The nanobody covered a patch of an HTH arsR-type domain-containing protein made up of two helices, the loop between them and the edge of a nearby sheet. The surface mixed exposed aliphatic side chains with lysines and a run of polar loop residues.

Target sequence: MSIMQIASALSSETRLKLIRIISNNQLSAVEAFKIYNKTYNEKKHRETIYRELEILVKSNILNKSYLKNKKKIVYELVSEKIIFDLLKNQIEFKKR

Starting nanobody (VHH): EVQLVESGGGLVQAGGSLRLSCVASGITLGSDVLAWYRQPPGNERDWVATINSKGSAYADSVKGRFTVSRDNAKNTLYLQMNSLEPEDTATYYCWDVDVDIWGQGTLVTVSS

Both chains are numbered sequentially, without an antibody numbering scheme. All structures and binding effects here were computed, and none was measured.

At the start, CDR3 lay against the target helix bearing K34, I35 and K38, while CDR2 followed the target's S23–Q26 loop. CDR1 sat by target E31, and the nanobody's framework reached R20, K38 and T39.

## Trial 1: D100→E

D100→E, in CDR3, was predicted to be deleterious. The aspartate had formed a salt bridge with target K38, and with glutamate the complex could no longer be modelled reliably. The charge was unchanged, so the extra methylene may have spoiled the geometry of the pair.

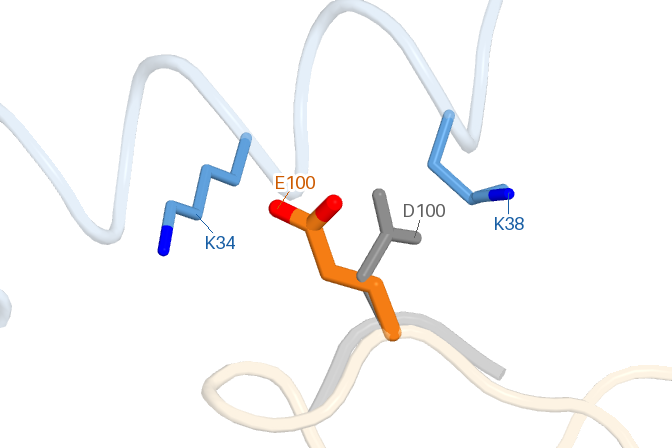
D100→E beside target K34 and K38, with the old side chain in gray, the new one in orange and target residues in blue. These views use one predicted model apiece and draw its polar contacts as dashes; a bond that most other predictions lack is treated as absent in the text.

## Trial 2: V97→P

V97→P, also in CDR3, underperformed in silico. Valine had rested against target K34 and I35, whereas the proline variant found no dependable placement. Proline restricts the backbone and removes its amide hydrogen, which may have distorted this short loop.

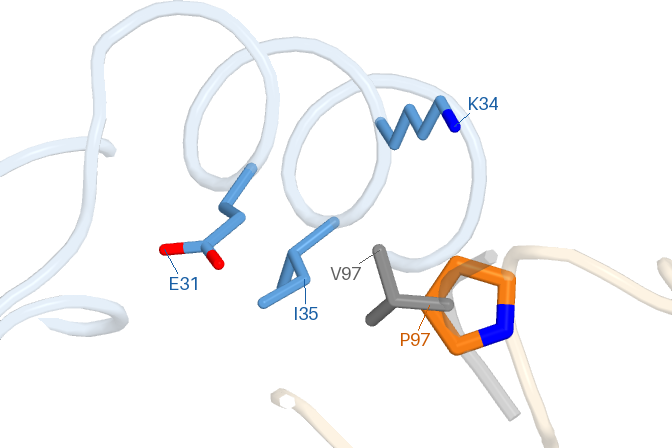
V97→P with target E31, K34 and I35.

## Trial 3: W95→E

With W95→E, the nanobody was predicted to bind more weakly. This CDR3 tryptophan had lain across target K34, I35 and K38, and without it the docking became uncertain. Glutamate might seem a natural partner for lysines, but it probably could not replace a broad ring covering their aliphatic stems and the isoleucine.

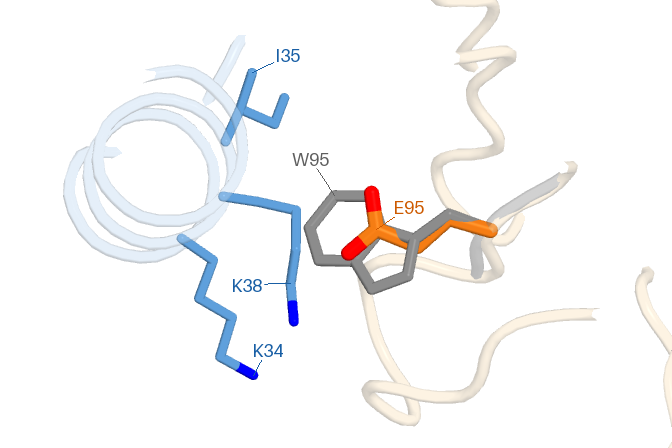
W95→E laid onto the earlier design's pose, with target K34, I35 and K38.

## Trial 4: K54→R

K54→R, in CDR2, came out ahead in the prediction and became the working design. Lysine had leaned only on target Q26. Arginine kept that contact, hydrogen-bonded to the Q26 backbone, reached L67 and formed a salt bridge with E31, although it approached the like-charged K72. Nearby, the nanobody's N52 gained a hydrogen bond to target N25 as S56 lost one. The wider reach of arginine plausibly accounted for the gain.

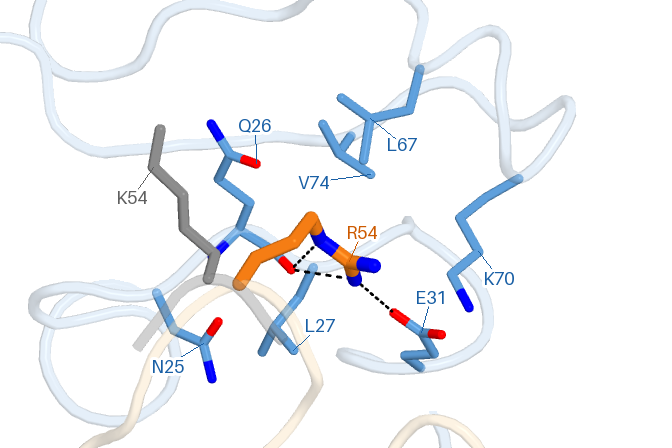
K54→R among target Q26, E31, L67 and K70.

## Trial 5: G55→I + W95→E

G55→I + W95→E was computed to be strongly unfavorable, and no trustworthy complex emerged. The backbone of G55, in CDR2, had hydrogen-bonded to target N25, while W95 had covered the K34–K38 stretch. Losing the tryptophan had already been costly by itself. Isoleucine may have added strain in CDR2, but its share was not isolated.

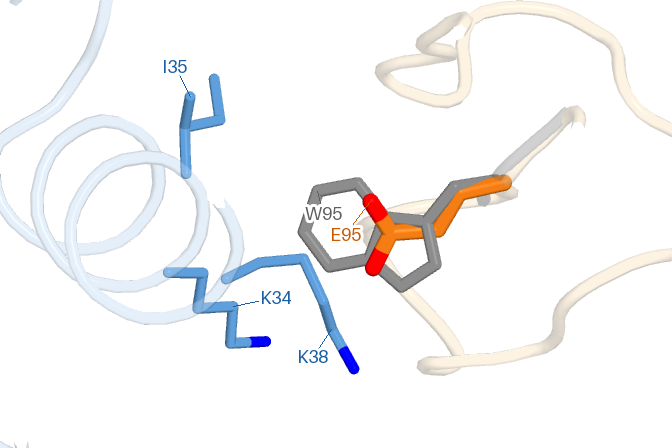
W95→E laid onto the earlier design's pose, with target K34, I35 and K38.

## Trial 6: I51→P

I51→P fell far behind the working design in the prediction. This CDR2 isoleucine had only grazed target N25, so lost contact hardly explained why the binding mode became uncertain. More likely, proline disturbed the backbone that positions the rest of CDR2.

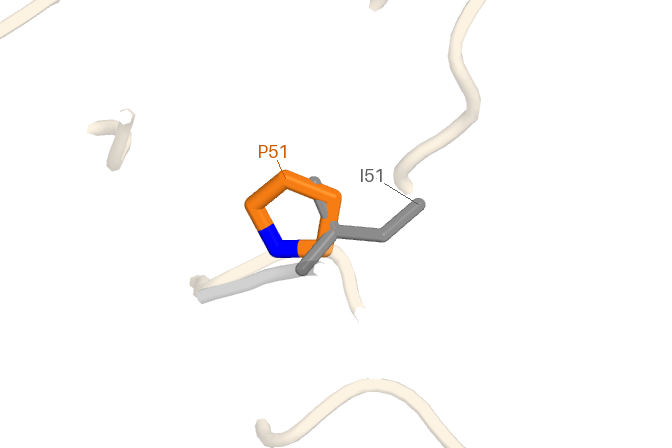
I51→P laid onto the earlier design's pose, with no target residue close enough to be drawn.

## Trial 7: R54→G + S56→A

R54→G + S56→A was predicted to weaken binding. Glycine gave up arginine's contacts with target E31 and L67 and merely brushed N24–Q26. A56 made a backbone hydrogen bond to target N25, which serine had only skimmed, but the nanobody's N52 lost its bond to that residue. The missing side chain at 54 was the likelier cause, though the mutations came together.

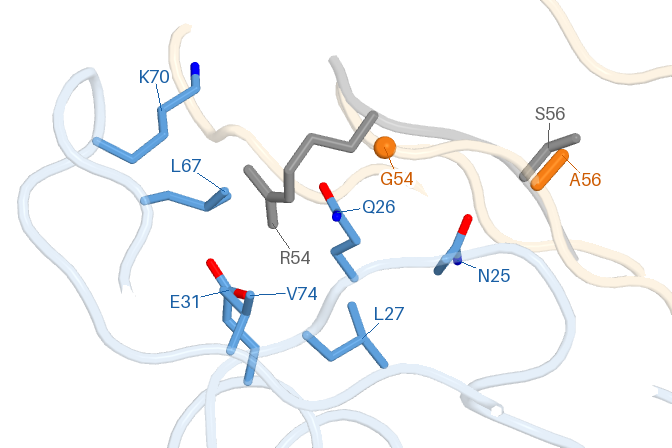
R54→G + S56→A with target N25, Q26, E31 and L67.

## Trial 8: I51→K + R54→L

I51→K + R54→L outperformed the working design in silico and replaced it. K51 made no persistent contact with the target. Leucine gave up the E31 salt bridge and the bond to the Q26 backbone but nestled against target Q26, L67 and K70, and the neighbouring S53 gained a hydrogen bond to K70. Nonpolar contact and the removal of a positive charge near target K72 may have outweighed those losses, but neither mutation was tested alone.

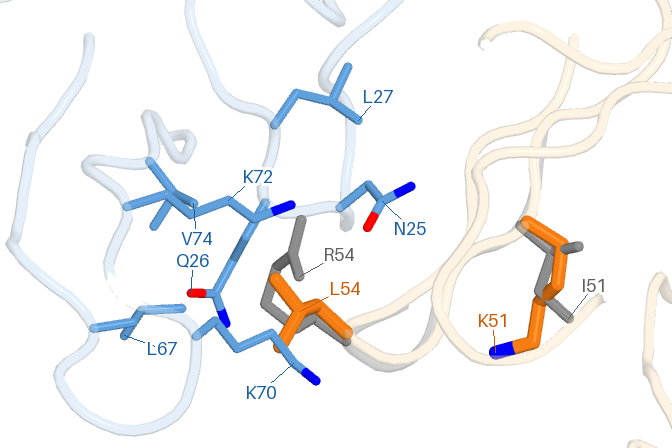
I51→K + R54→L with target Q26, L67, K70 and K72.

## Trial 9: V33→T

V33→T, in CDR1, was predicted to be beneficial and was carried forward. Valine had simply pressed against target E31, while threonine, of much the same shape, hydrogen-bonded to it. Giving that carboxylate a polar partner probably helped. The nanobody also gained backbone hydrogen bonds from S56 to target N25 and from D98 to target K34.

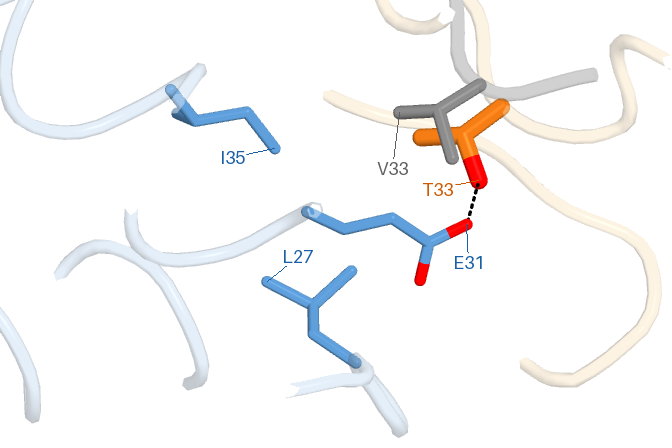
V33→T with target L27, E31 and I35.

## Trial 10: S31→G

S31→G was predicted to be neutral, leaving the working design as it was. Neither residue at this CDR1 position made lasting contact with the target, so there was apparently little to gain or lose.

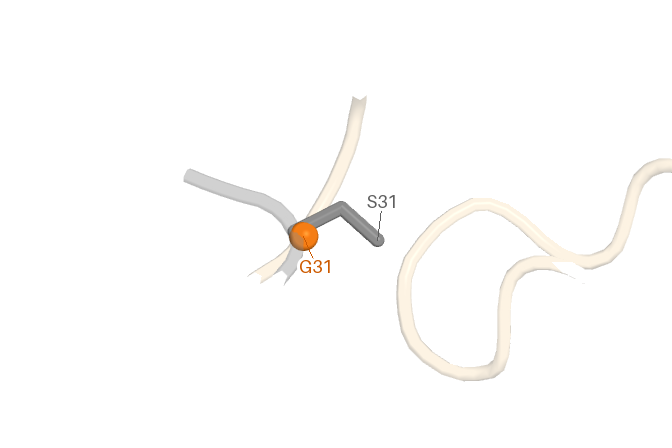
S31→G, with no target residue close enough to be drawn.

## Trial 11: N52→F

N52→F, in CDR2, was predicted to be highly deleterious. The asparagine had hydrogen-bonded to target N25 and the backbone of Q26, and its replacement left the complex poorly defined. A phenyl ring cannot supply those bonds and was probably too bulky for the site.

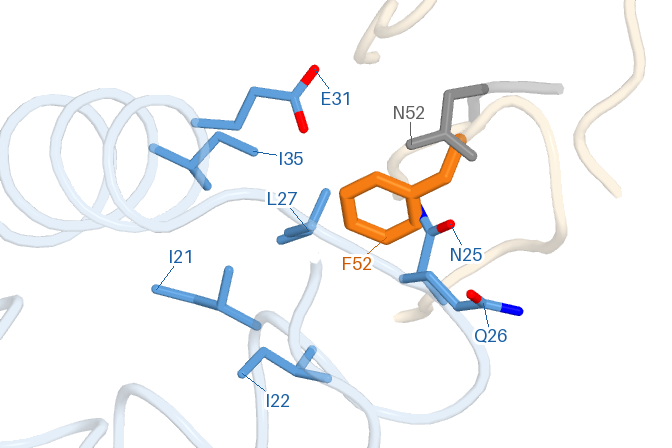
N52→F laid onto the earlier design's pose, with target N25, Q26, L27 and E31.

## Trial 12: T50→Q

The T50→Q variant was predicted to bind much more weakly. Threonine, at the start of CDR2, had made only glancing contact with target N25 and I35. Glutamine hydrogen-bonded to N25 and the I21 backbone and lay against L27 and I35. These added contacts did not explain the result, although crowding a longer polar group among aliphatic residues may have carried a cost.

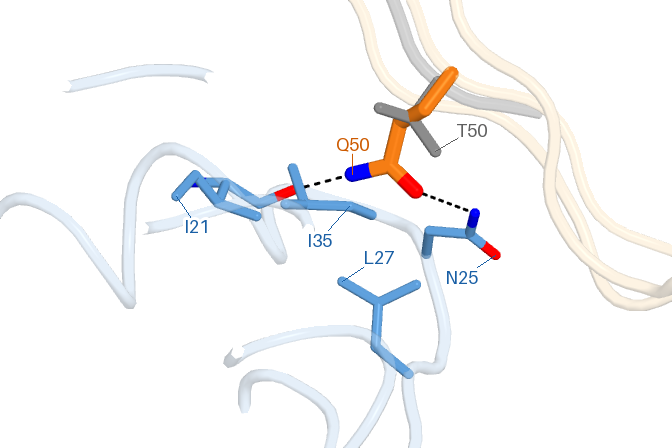
T50→Q with target I21, N25, L27 and I35.

## Trial 13: G55→L + S56→H

G55→L + S56→H underperformed badly in silico. Leucine settled against target N25 and Q26 and histidine scarcely reached N24 and N25, but both positions lost their backbone hydrogen bonds to N25. The nanobody's V97 picked up target E31, while L54 came away from Q26 and L67. Added bulk seemed to have displaced CDR2, though neither mutation could be blamed individually.

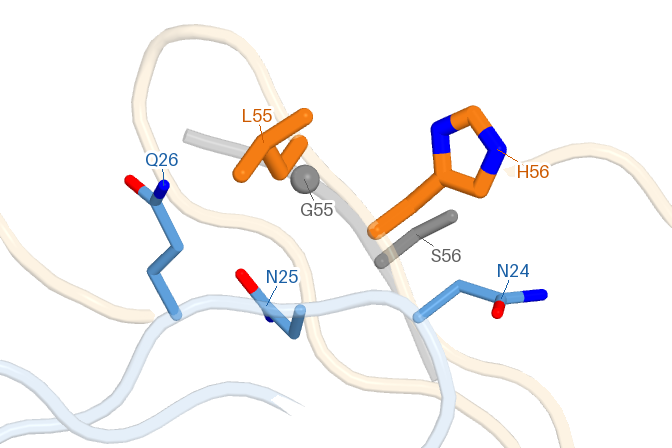
G55→L + S56→H with target N24, N25 and Q26.

## Trial 14: S56→N

S56→N came out level in the prediction and was not kept. Asparagine preserved the main-chain hydrogen bond to target N25 and added one to N24. Since these bonds joined backbone to backbone, the side chain probably mattered little.

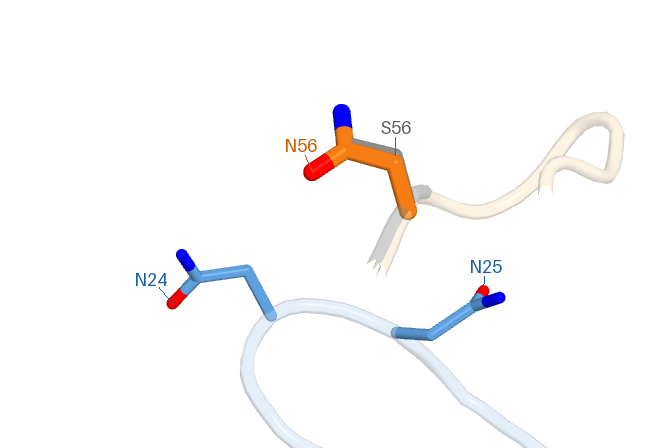
S56→N with target N24 and N25.

## Trial 15: V97→T

V97→T was computed to be unfavorable. Threonine still touched target I35, but exchanged valine's side-chain contact with K34 for a backbone hydrogen bond, while the nanobody's D98 lost its own bond to K34. The same substitution had helped beside a carboxylate at position 33, but here the hydroxyl probably suited its aliphatic neighbours poorly.

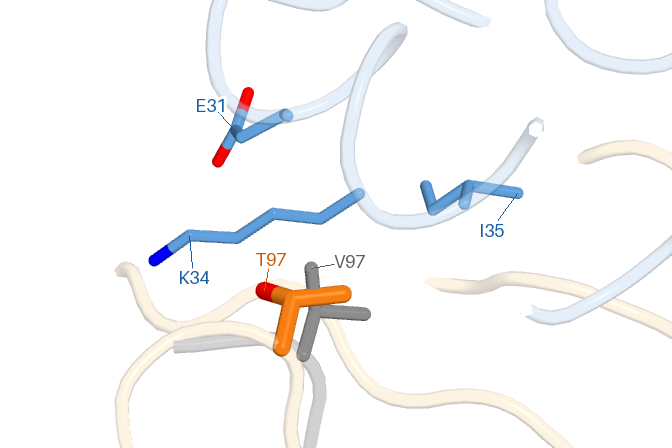
V97→T with target E31, K34 and I35.

## Trial 16: S56→A

S56→A made essentially no difference to predicted binding, and serine stayed. The main-chain bond to target N25 survived, suggesting that the hydroxyl was dispensable. Although the background differed, this also pointed to R54→G as the source of the loss in trial 7.

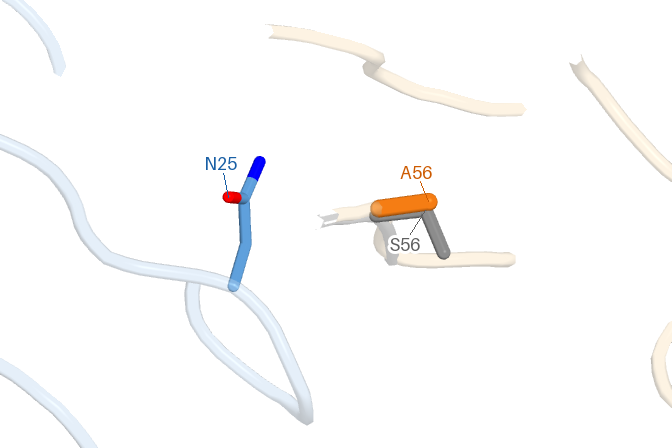
S56→A with target N25.

## Trial 17: V97→M

For V97→M the predicted effect was neutral, and it was not adopted. Methionine lay against target E31 and K34 instead of K34 and I35. The nanobody's N52 gained a hydrogen bond to E31, while S56 and D98 lost their backbone bonds to N25 and K34. Taken with the proline and threonine results, this suggested that position 97 needed a nonpolar side chain on a normal backbone more than one exact shape.

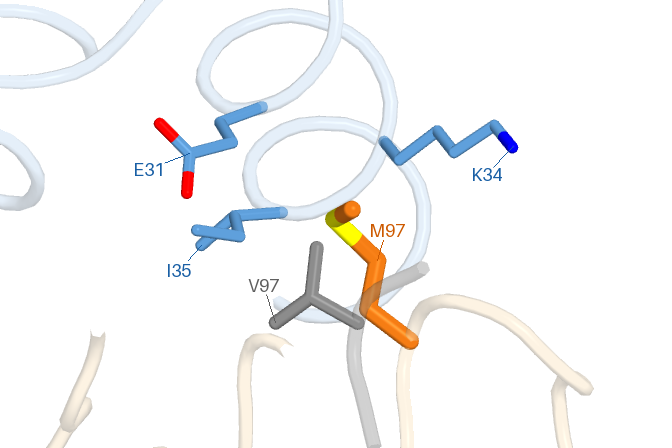
V97→M with target E31, K34 and I35.

## What the target wants from a binder

The best design was that of trial 9, carrying V33→T + I51→K + K54→L relative to the start. It was predicted to bind far more tightly than the starting nanobody, with a confidently modelled interface.

Final sequence: EVQLVESGGGLVQAGGSLRLSCVASGITLGSDTLAWYRQPPGNERDWVATKNSLGSAYADSVKGRFTVSRDNAKNTLYLQMNSLEPEDTATYYCWDVDVDIWGQGTLVTVSS

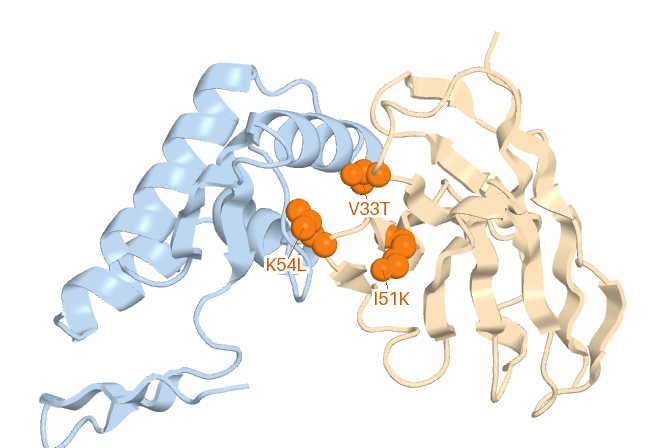
The whole final complex, with the target in pale blue, the nanobody in pale orange and side chains that differ from the start as orange spheres.

Along the target's K34–K38 helix, the predictions favored a broad aromatic at nanobody position 95, a nonpolar residue at 97 and aspartate at 100 to pair with K38. Beside target E31, they favored a small hydrogen-bond donor at 33. Framework Y37, W47, D60 and W102 completed the interface at target R20, K38 and T39, but were never varied.

At the target's N25–Q26 loop, the predictions favored a close-fitting CDR2, with asparagine at 52, backbone hydrogen bonds from 55 and 56, and a side chain at 54 able to reach target L67, best of all leucine in combination with K51. Position 56 accepted serine, alanine or asparagine, and 31 was indifferent to the loss of its side chain.

The changes to avoid, on these predictions, were proline at 51 or 97, glutamate at 95 or 100, threonine at 97, and larger residues at 50 or 52. Bulk at 55 was also suspect, though it was only tried alongside other mutations.